The binder covers a mixed surface on its target, a flagellar system protein from Pseudomonadota. The surface takes in a short strand and a polar helix near the N-terminus, a tyrosine-bearing helix, and a C-terminal loop in which charged and hydrophobic residues mingle.

Target sequence: MYTLNNELENLLTNVVNQAQQGGKVMLDSVPVDPNMLNQFQSTMPQVKEQMKAAGKDPVLLMPPQLRPLLARYARLFAPGLHVLSYNEVPDELELKIMGALM

The starting design is a helical minibinder of 82 residues that meets this surface with helices 2 and 3.

Starting sequence: SLFYKELAKIVKEAENAGPKKRKELKARLIYIFVKMALEAKSSAKAEKINKLLNKFLRYFRKGGFSIPELLRAIREFERANN

All structures and binding outcomes here are computational estimates, and none has been measured. Each variant is built from and compared with the parent, the best design up to that point. Residues belong to the binder unless assigned to the target.

## Variant 1

Problem: Would one anticipate the K26R variant, edited in helix 2, to bind less well than the parent?

Solution: No; better binding is predicted. K26 forms a salt bridge with target D91 and a hydrogen bond to the backbone of target V89. Arginine keeps both, rests against V89 and also bonds to the backbone of target P90. Its broad guanidinium group probably suits a loop that offers backbone oxygens beside an acid. This variant becomes the parent.

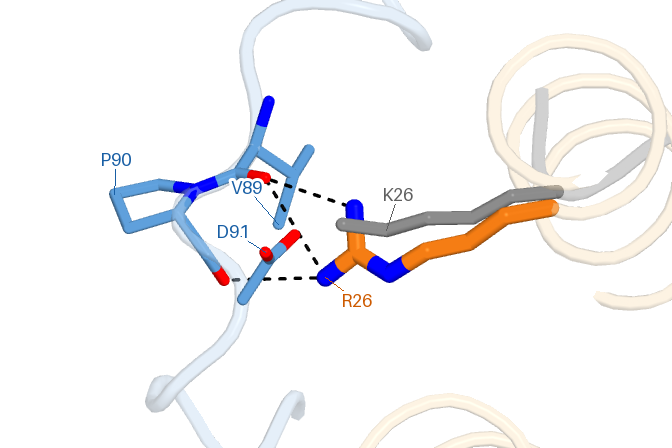
K26R beside target V89, P90 and D91, with the old side chain gray, the new one orange and target residues blue. Here and below, any dashes link polar atoms that lie close in one sampled model; only those that persist from model to model count as bonds in the text.

## Variant 2

Problem: How is binding affected by A27L in helix 2 together with N50W, L53V and L57M in helix 3?

Solution: Very negatively, by prediction. In the parent, A27 touches target Y86 and N87, N50 bonds to the backbone of target I97, and L53 and L57 lie against target L95. The variant cannot be placed reliably, so its contacts are unknown. Crowding or a lost backbone bond could be responsible. The parent stays.

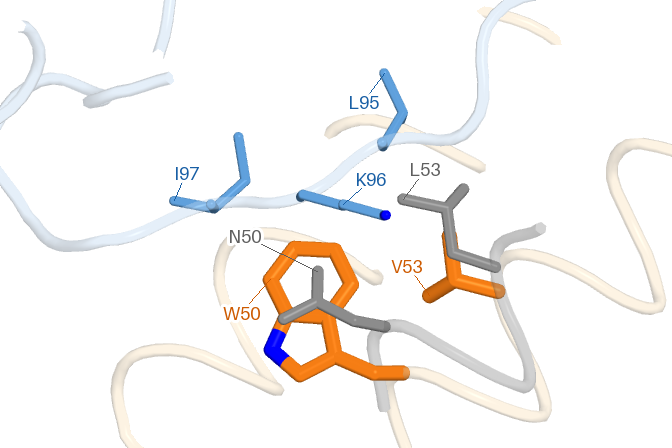
N50W and L53V with target L95, K96 and I97.

## Variant 3

Problem: Is binding to the target diminished in the K23R variant, edited in helix 2?

Solution: No, predicted binding is about the same. K23 only grazes target N87, whereas arginine bonds to the backbone of target N87 and V89 and pairs with target D91. These additions may be redundant, since R26 already engages V89 and D91. The edit is not kept.

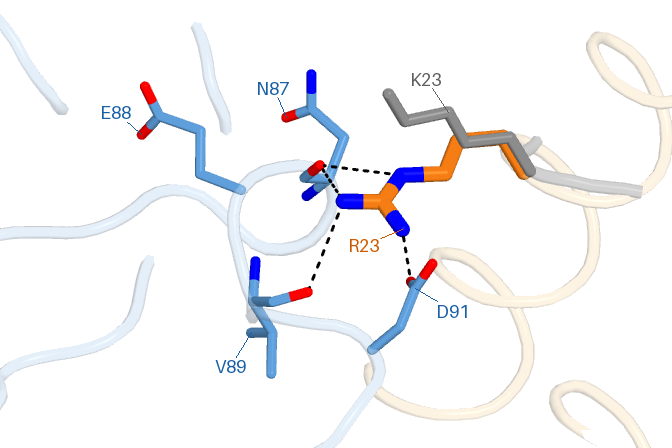
K23R with target N87, E88, V89 and D91.

## Variant 4

Problem: How is the thermodynamic favourability of binding affected by R26S and L38I in helix 2 with R61Q in helix 3?

Solution: It is predicted to fall sharply. The parent's R26 and R61 both engage target D91 and its neighbours, while L38 touches target T3. No dependable binding arrangement emerges for the variant. Removing both positive charges from beside this acidic loop is a plausible cause, though no edit is isolated. The parent stays.

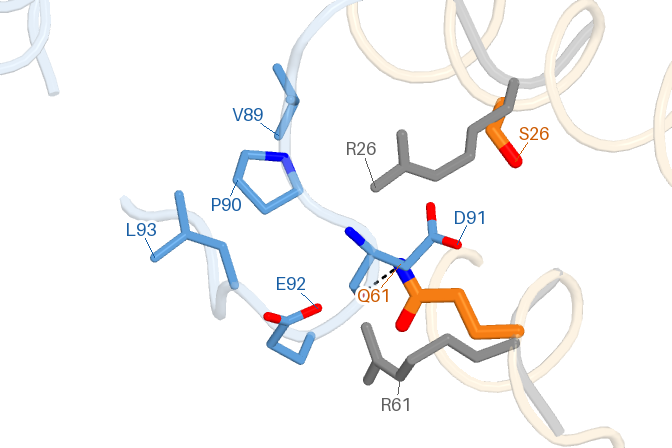
R61Q and R26S with target V89, P90, D91, E92 and L93.

## Variant 5

Problem: If we swap in K23R and F33I in helix 2 and L53F in helix 3, does the binder hold on any differently?

Solution: Yes, its modelled hold weakens. R23 this time only brushes target N87, and I33 loses the faint contact F33 has with target I97. F53 meets target L95 and I97 just as leucine does. K23R is neutral alone, which points toward the other edits, but the contacts explain little. None is kept.

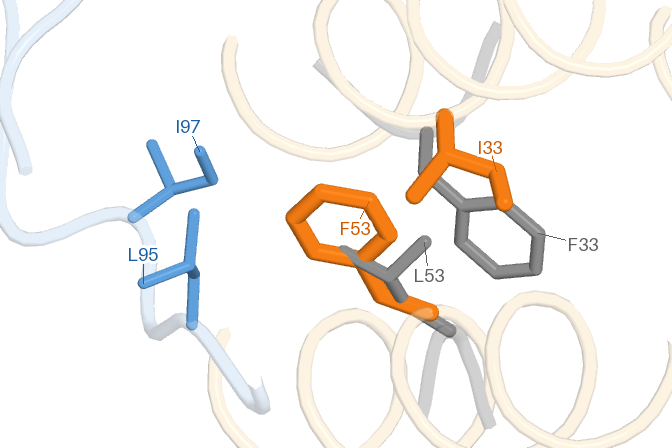
L53F and F33I with target L95 and I97.

## Variant 6

Problem: Should the variant with V34N and L38I in helix 2 and R61E in helix 3 be considered a downgrade?

Solution: Yes, a large predicted downgrade. N34 keeps valine's neighbours, target T3, Y86 and I97, but puts a polar amide in a largely hydrophobic spot. I38 still touches T3. E61 bonds to the backbone of target E92, yet brings negative charge close to target D91, and R58 loses its salt bridge with target E94. Repulsion and the cost of burying an amide may both contribute. The parent stays.

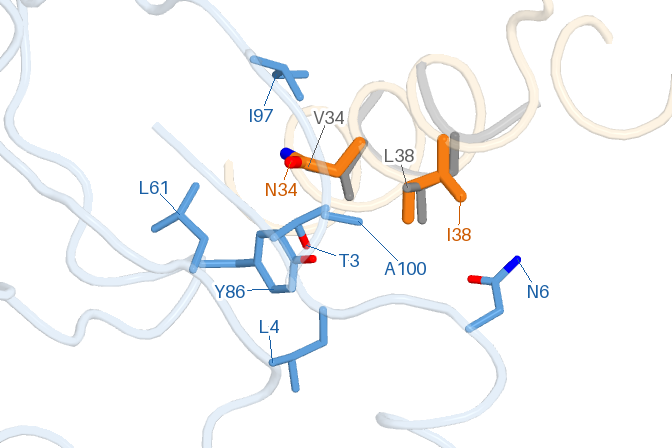
V34N and L38I with target T3, L4, N6, L61, Y86, I97 and A100.

## Variant 7

Problem: Would one anticipate Y31G and L38N, both in helix 2, to weaken binding?

Solution: No; one would predict better binding. G31 gives up most of tyrosine's contact with target Y86. Where L38 simply rests against target T3, N38 hydrogen-bonds to target T3, N6 and the backbone of L4. An amide, both donor and acceptor, seems well matched to this polar patch, although either edit could supply the gain. Both are carried forward.

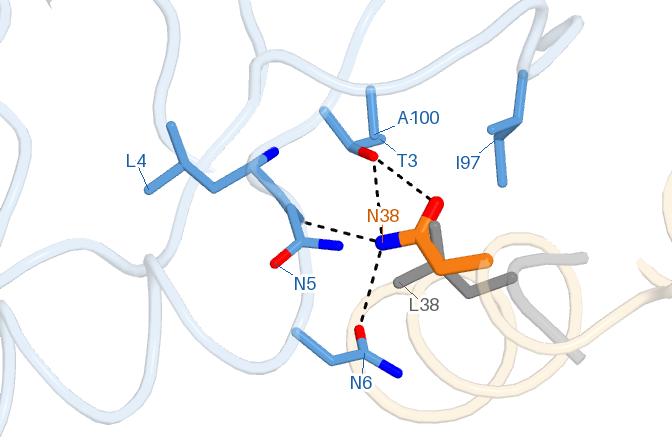
L38N with target T3, L4, N5, N6, I97 and A100.

## Variant 8

Problem: How is binding affected by K35R in helix 2, E47D in helix 3, G64T in a loop and E76D in helix 4?

Solution: Positively, in the prediction. R35 keeps lysine's salt bridge with target E9 and backbone hydrogen bond with target N6, while settling against N6 and bonding to target N10. The other edited positions have no lasting target contact before or after. Arginine's reach along the polar helix is the likeliest explanation, though it is not tested alone. All these edits enter the parent.

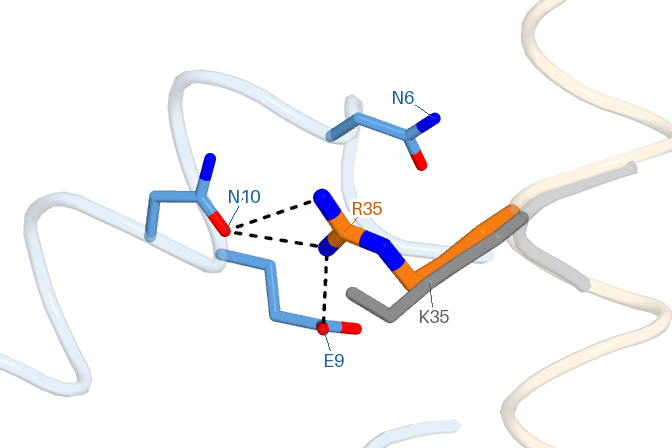
K35R with target N6, E9 and N10.

## Variant 9

Problem: Is binding diminished by G31I in helix 2 with R58Y in helix 3?

Solution: Yes, it is computed to be weaker. I31 restores the contact with target Y86 that glycine scarcely makes, but I30 loses its own contact there. Y58 gives up arginine's salt bridge with target E94 and finds no replacement. The lost charge pair or a shifted helix 2 could account for the decline. The parent stays.

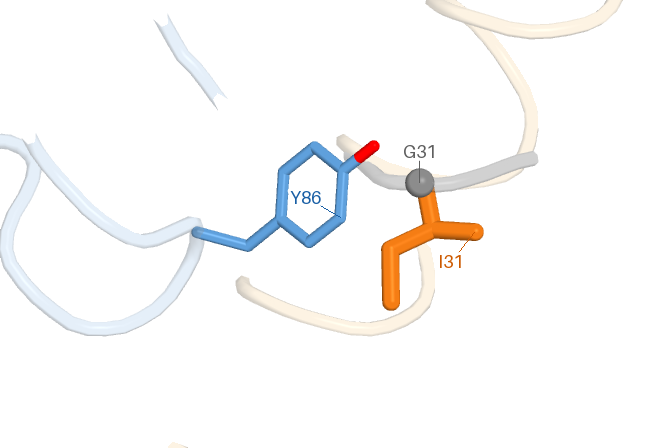
G31I with target Y86.

## Variant 10

Problem: How does the thermodynamic favourability of binding respond to I30L and V34M in helix 2?

Solution: It drops steeply in the model. L30 keeps target Y86 and V89 but loses isoleucine's contact with target L95. M34 retains valine's partners and extends to target L61. Elsewhere, L53 leaves target L95 and R35 loses its bond to target N10. The new shapes may disturb how the helices sit, even though both remain hydrophobic. Neither edit is kept.

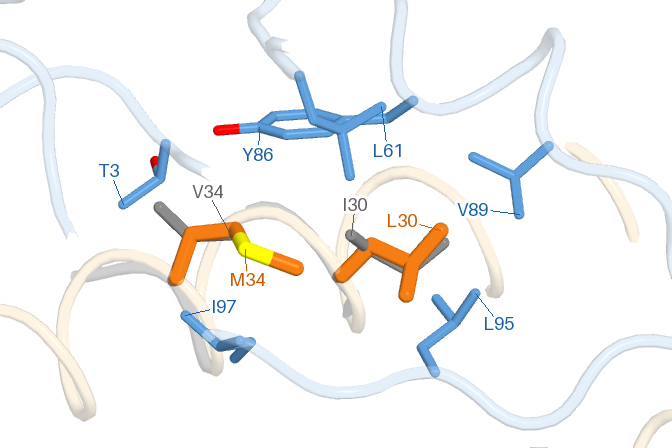
V34M and I30L with target T3, L61, Y86, V89, L95 and I97.

## Variant 11

Problem: With A27F in helix 2 and L57F in helix 3, does the binder hold on any differently?

Solution: Yes, it is expected to lose much of its hold. F27 adds target P64 to alanine's partners, target Y86 and N87, and F57 meets target L95 as leucine does. V34 loses target I97. The rings may prop the surfaces apart, but these modest contact changes do not explain so large a drop. The parent stays.

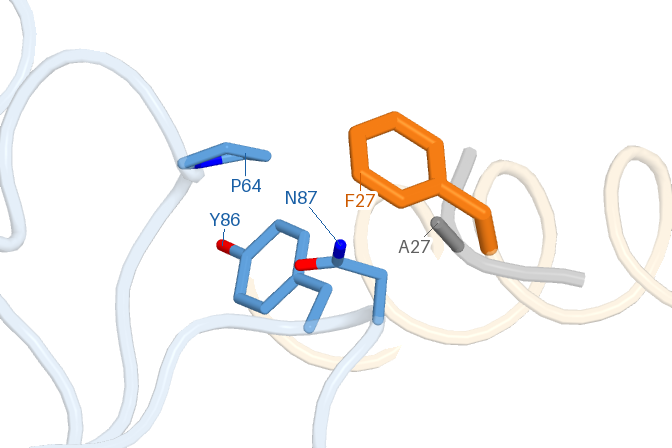
A27F with target P64, Y86 and N87.

## Variant 12

Problem: Is the variant with A8E in helix 1 and I32T and A37I in helix 2 a downgrade from the parent?

Solution: No, a predicted upgrade. Positions 8 and 32 make no consistent target contact. I37 meets target I97, as alanine does, but offers more hydrophobic surface. D47 gains a salt bridge with target K96 and N50 a bond to the backbone of target L95, while V34 loses target Y86 and I97. A better seating of the loop is plausible, though credit cannot be assigned to one edit. This variant becomes the parent.

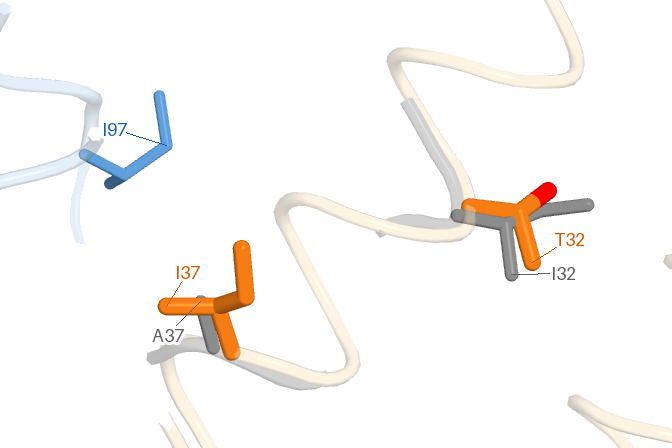
A37I and I32T with target I97.

## Variant 13

Problem: Would one expect poorer binding from I30L in helix 2 with D47S, L53A and N54M in helix 3?

Solution: Yes, binding is predicted to be weaker. L30 keeps isoleucine's partners here, but S47 loses the salt bridge with target K96, and A53 hardly reaches target L95. M54 lies against target E94 and L95 without asparagine's bond to the L95 backbone. Together these probably loosen the modelled grip on the loop. The parent stays.

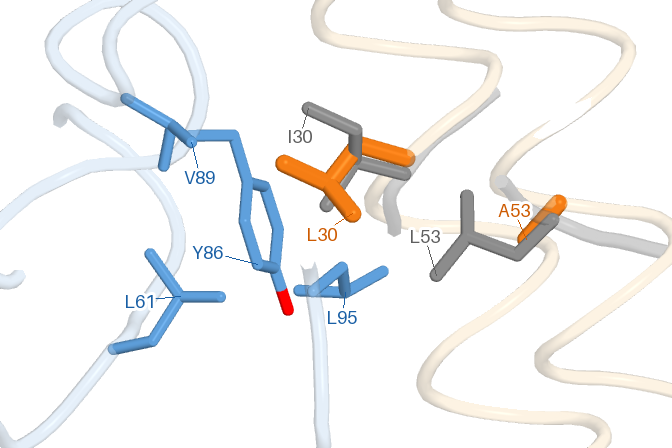
I30L and L53A with target L61, Y86, V89 and L95.

## Variant 14

Problem: How is binding affected by F3Y in helix 1, A44R in helix 3 and I67A in helix 4?

Solution: Hardly at all, by prediction. None of the original residues has a stable target contact, and among the new ones only Y3 skims target N6. V34 regains target Y86 without evident benefit. The edits probably lie too far toward the periphery to matter, and are not kept.

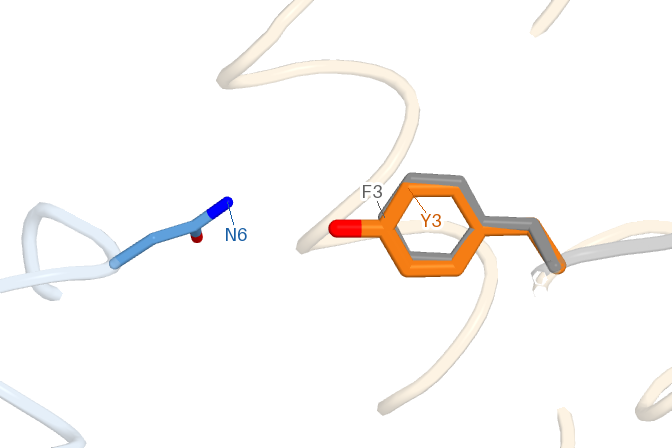
F3Y with target N6.

## Variant 15

Problem: Is binding diminished by I30F and R35L in helix 2 with D47L and R61M in helix 3?

Solution: Yes, predicted binding is greatly diminished. The edits enlarge the residue facing target Y86, V89 and L95, and remove the charges beside target E9, K96 and D91. The modelled complex is too uncertain to show new contacts. Hydrophobic side chains are probably poor substitutes at these charged sites. The parent stays.

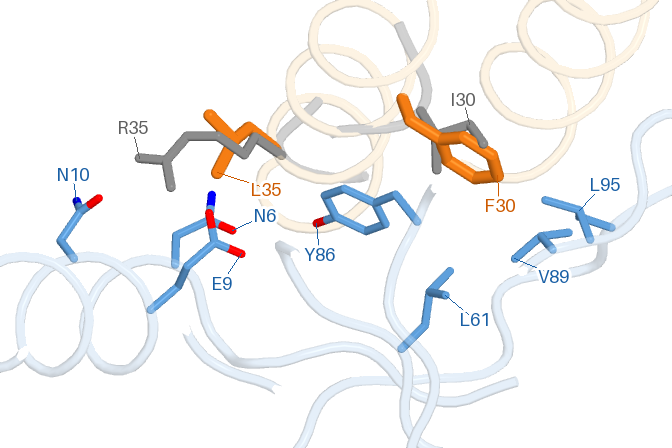
I30F and R35L with target N6, E9, N10, L61, Y86, V89 and L95.

## Variant 16

Problem: How is the thermodynamic favourability of binding affected by L2Y and K5A in helix 1 with E39G in helix 2?

Solution: It is computed to be essentially unaffected. Positions 2 and 5 stay off the interface, and position 39 only brushes target N6 with either residue. N38 loses its bond to N6, which suggests that this particular bond is dispensable. The parent stays.

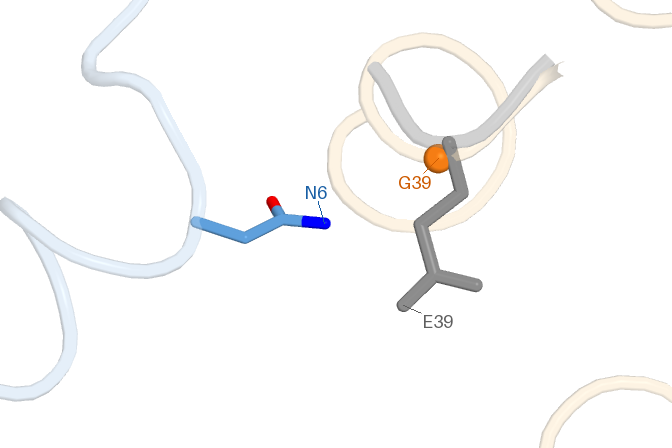
E39G with target N6.

## Variant 17

Problem: If we swap in I37F and N38F in helix 2 and N50R and L57M in helix 3, does the hold change?

Solution: Yes, the predicted hold is far weaker. In the parent, I37 and L57 cover target I97 and L95, while N38 and N50 bond to the target's backbone. The variant has no trustworthy placement. Bulkier side chains may crowd the interface while giving up the asparagines' bonds. None is kept.

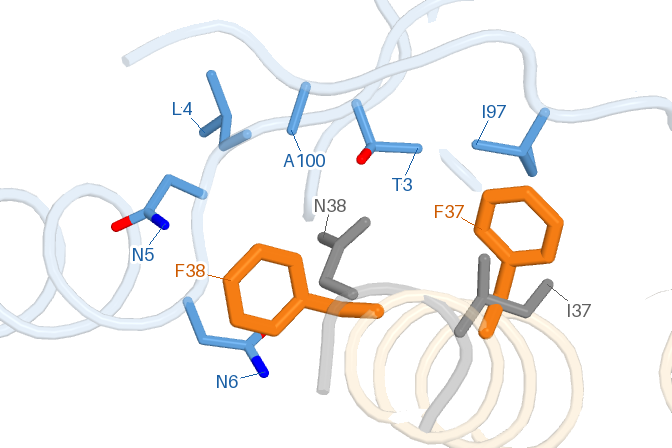
N38F and I37F with target T3, L4, N5, N6, I97 and A100.

## Variant 18

Problem: Should the variant with A27N and R35T, both in helix 2, be considered a downgrade?

Solution: Yes, a predicted downgrade. N27 keeps target Y86 but loses target N87. T35 stays against target N6, yet lacks arginine's salt bridge with target E9 and bond to target N10. A short, neutral side chain probably cannot serve that helix as well, though A27N may share the responsibility. The parent stays.

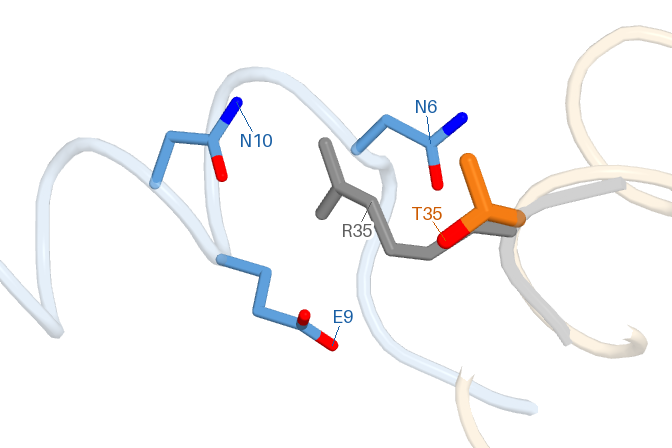
R35T with target N6, E9 and N10.

## What the predictions favor

The best design is variant 12, which has a confidently modelled interface and is predicted to bind far better than the start. It carries A8E, K26R, Y31G, I32T, K35R, A37I, L38N, E47D, G64T and E76D.

Final sequence: SLFYKELEKIVKEAENAGPKKRKELRARLIGTFVRMINEAKSSAKADKINKLLNKFLRYFRKGTFSIPELLRAIRDFERANN

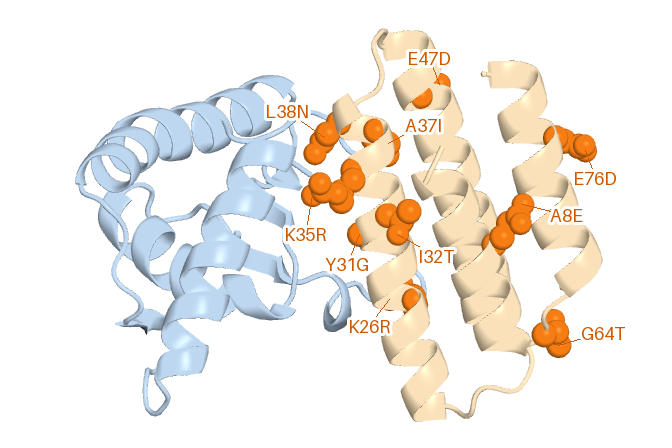
The whole final complex, with the target pale blue, the binder pale orange and side chains that differ from the start as orange spheres.

The predictions favor complementary charges: R26, R61 and R58 along target D91, E92 and E94, R35 at target E9, and D47 at target K96. They also favor asparagines that bond to the target's backbone, N38 at L4 and N50 and N54 along the C-terminal loop. Only K26R shows a predicted gain on its own; the other preferences are inferred from grouped edits.

Between these polar sites, the favored side chains are aliphatic and closely fitted: A27 at target Y86, I30 at target Y86, V89 and L95, V34 at target T3, I37 at target I97, and L53 and L57 at target L95. Position 31 needs no side chain. The predictions argue against aromatic bulk at these aliphatic positions, reshaping I30 or V34, removing the paired charges, and placing an acid near target D91.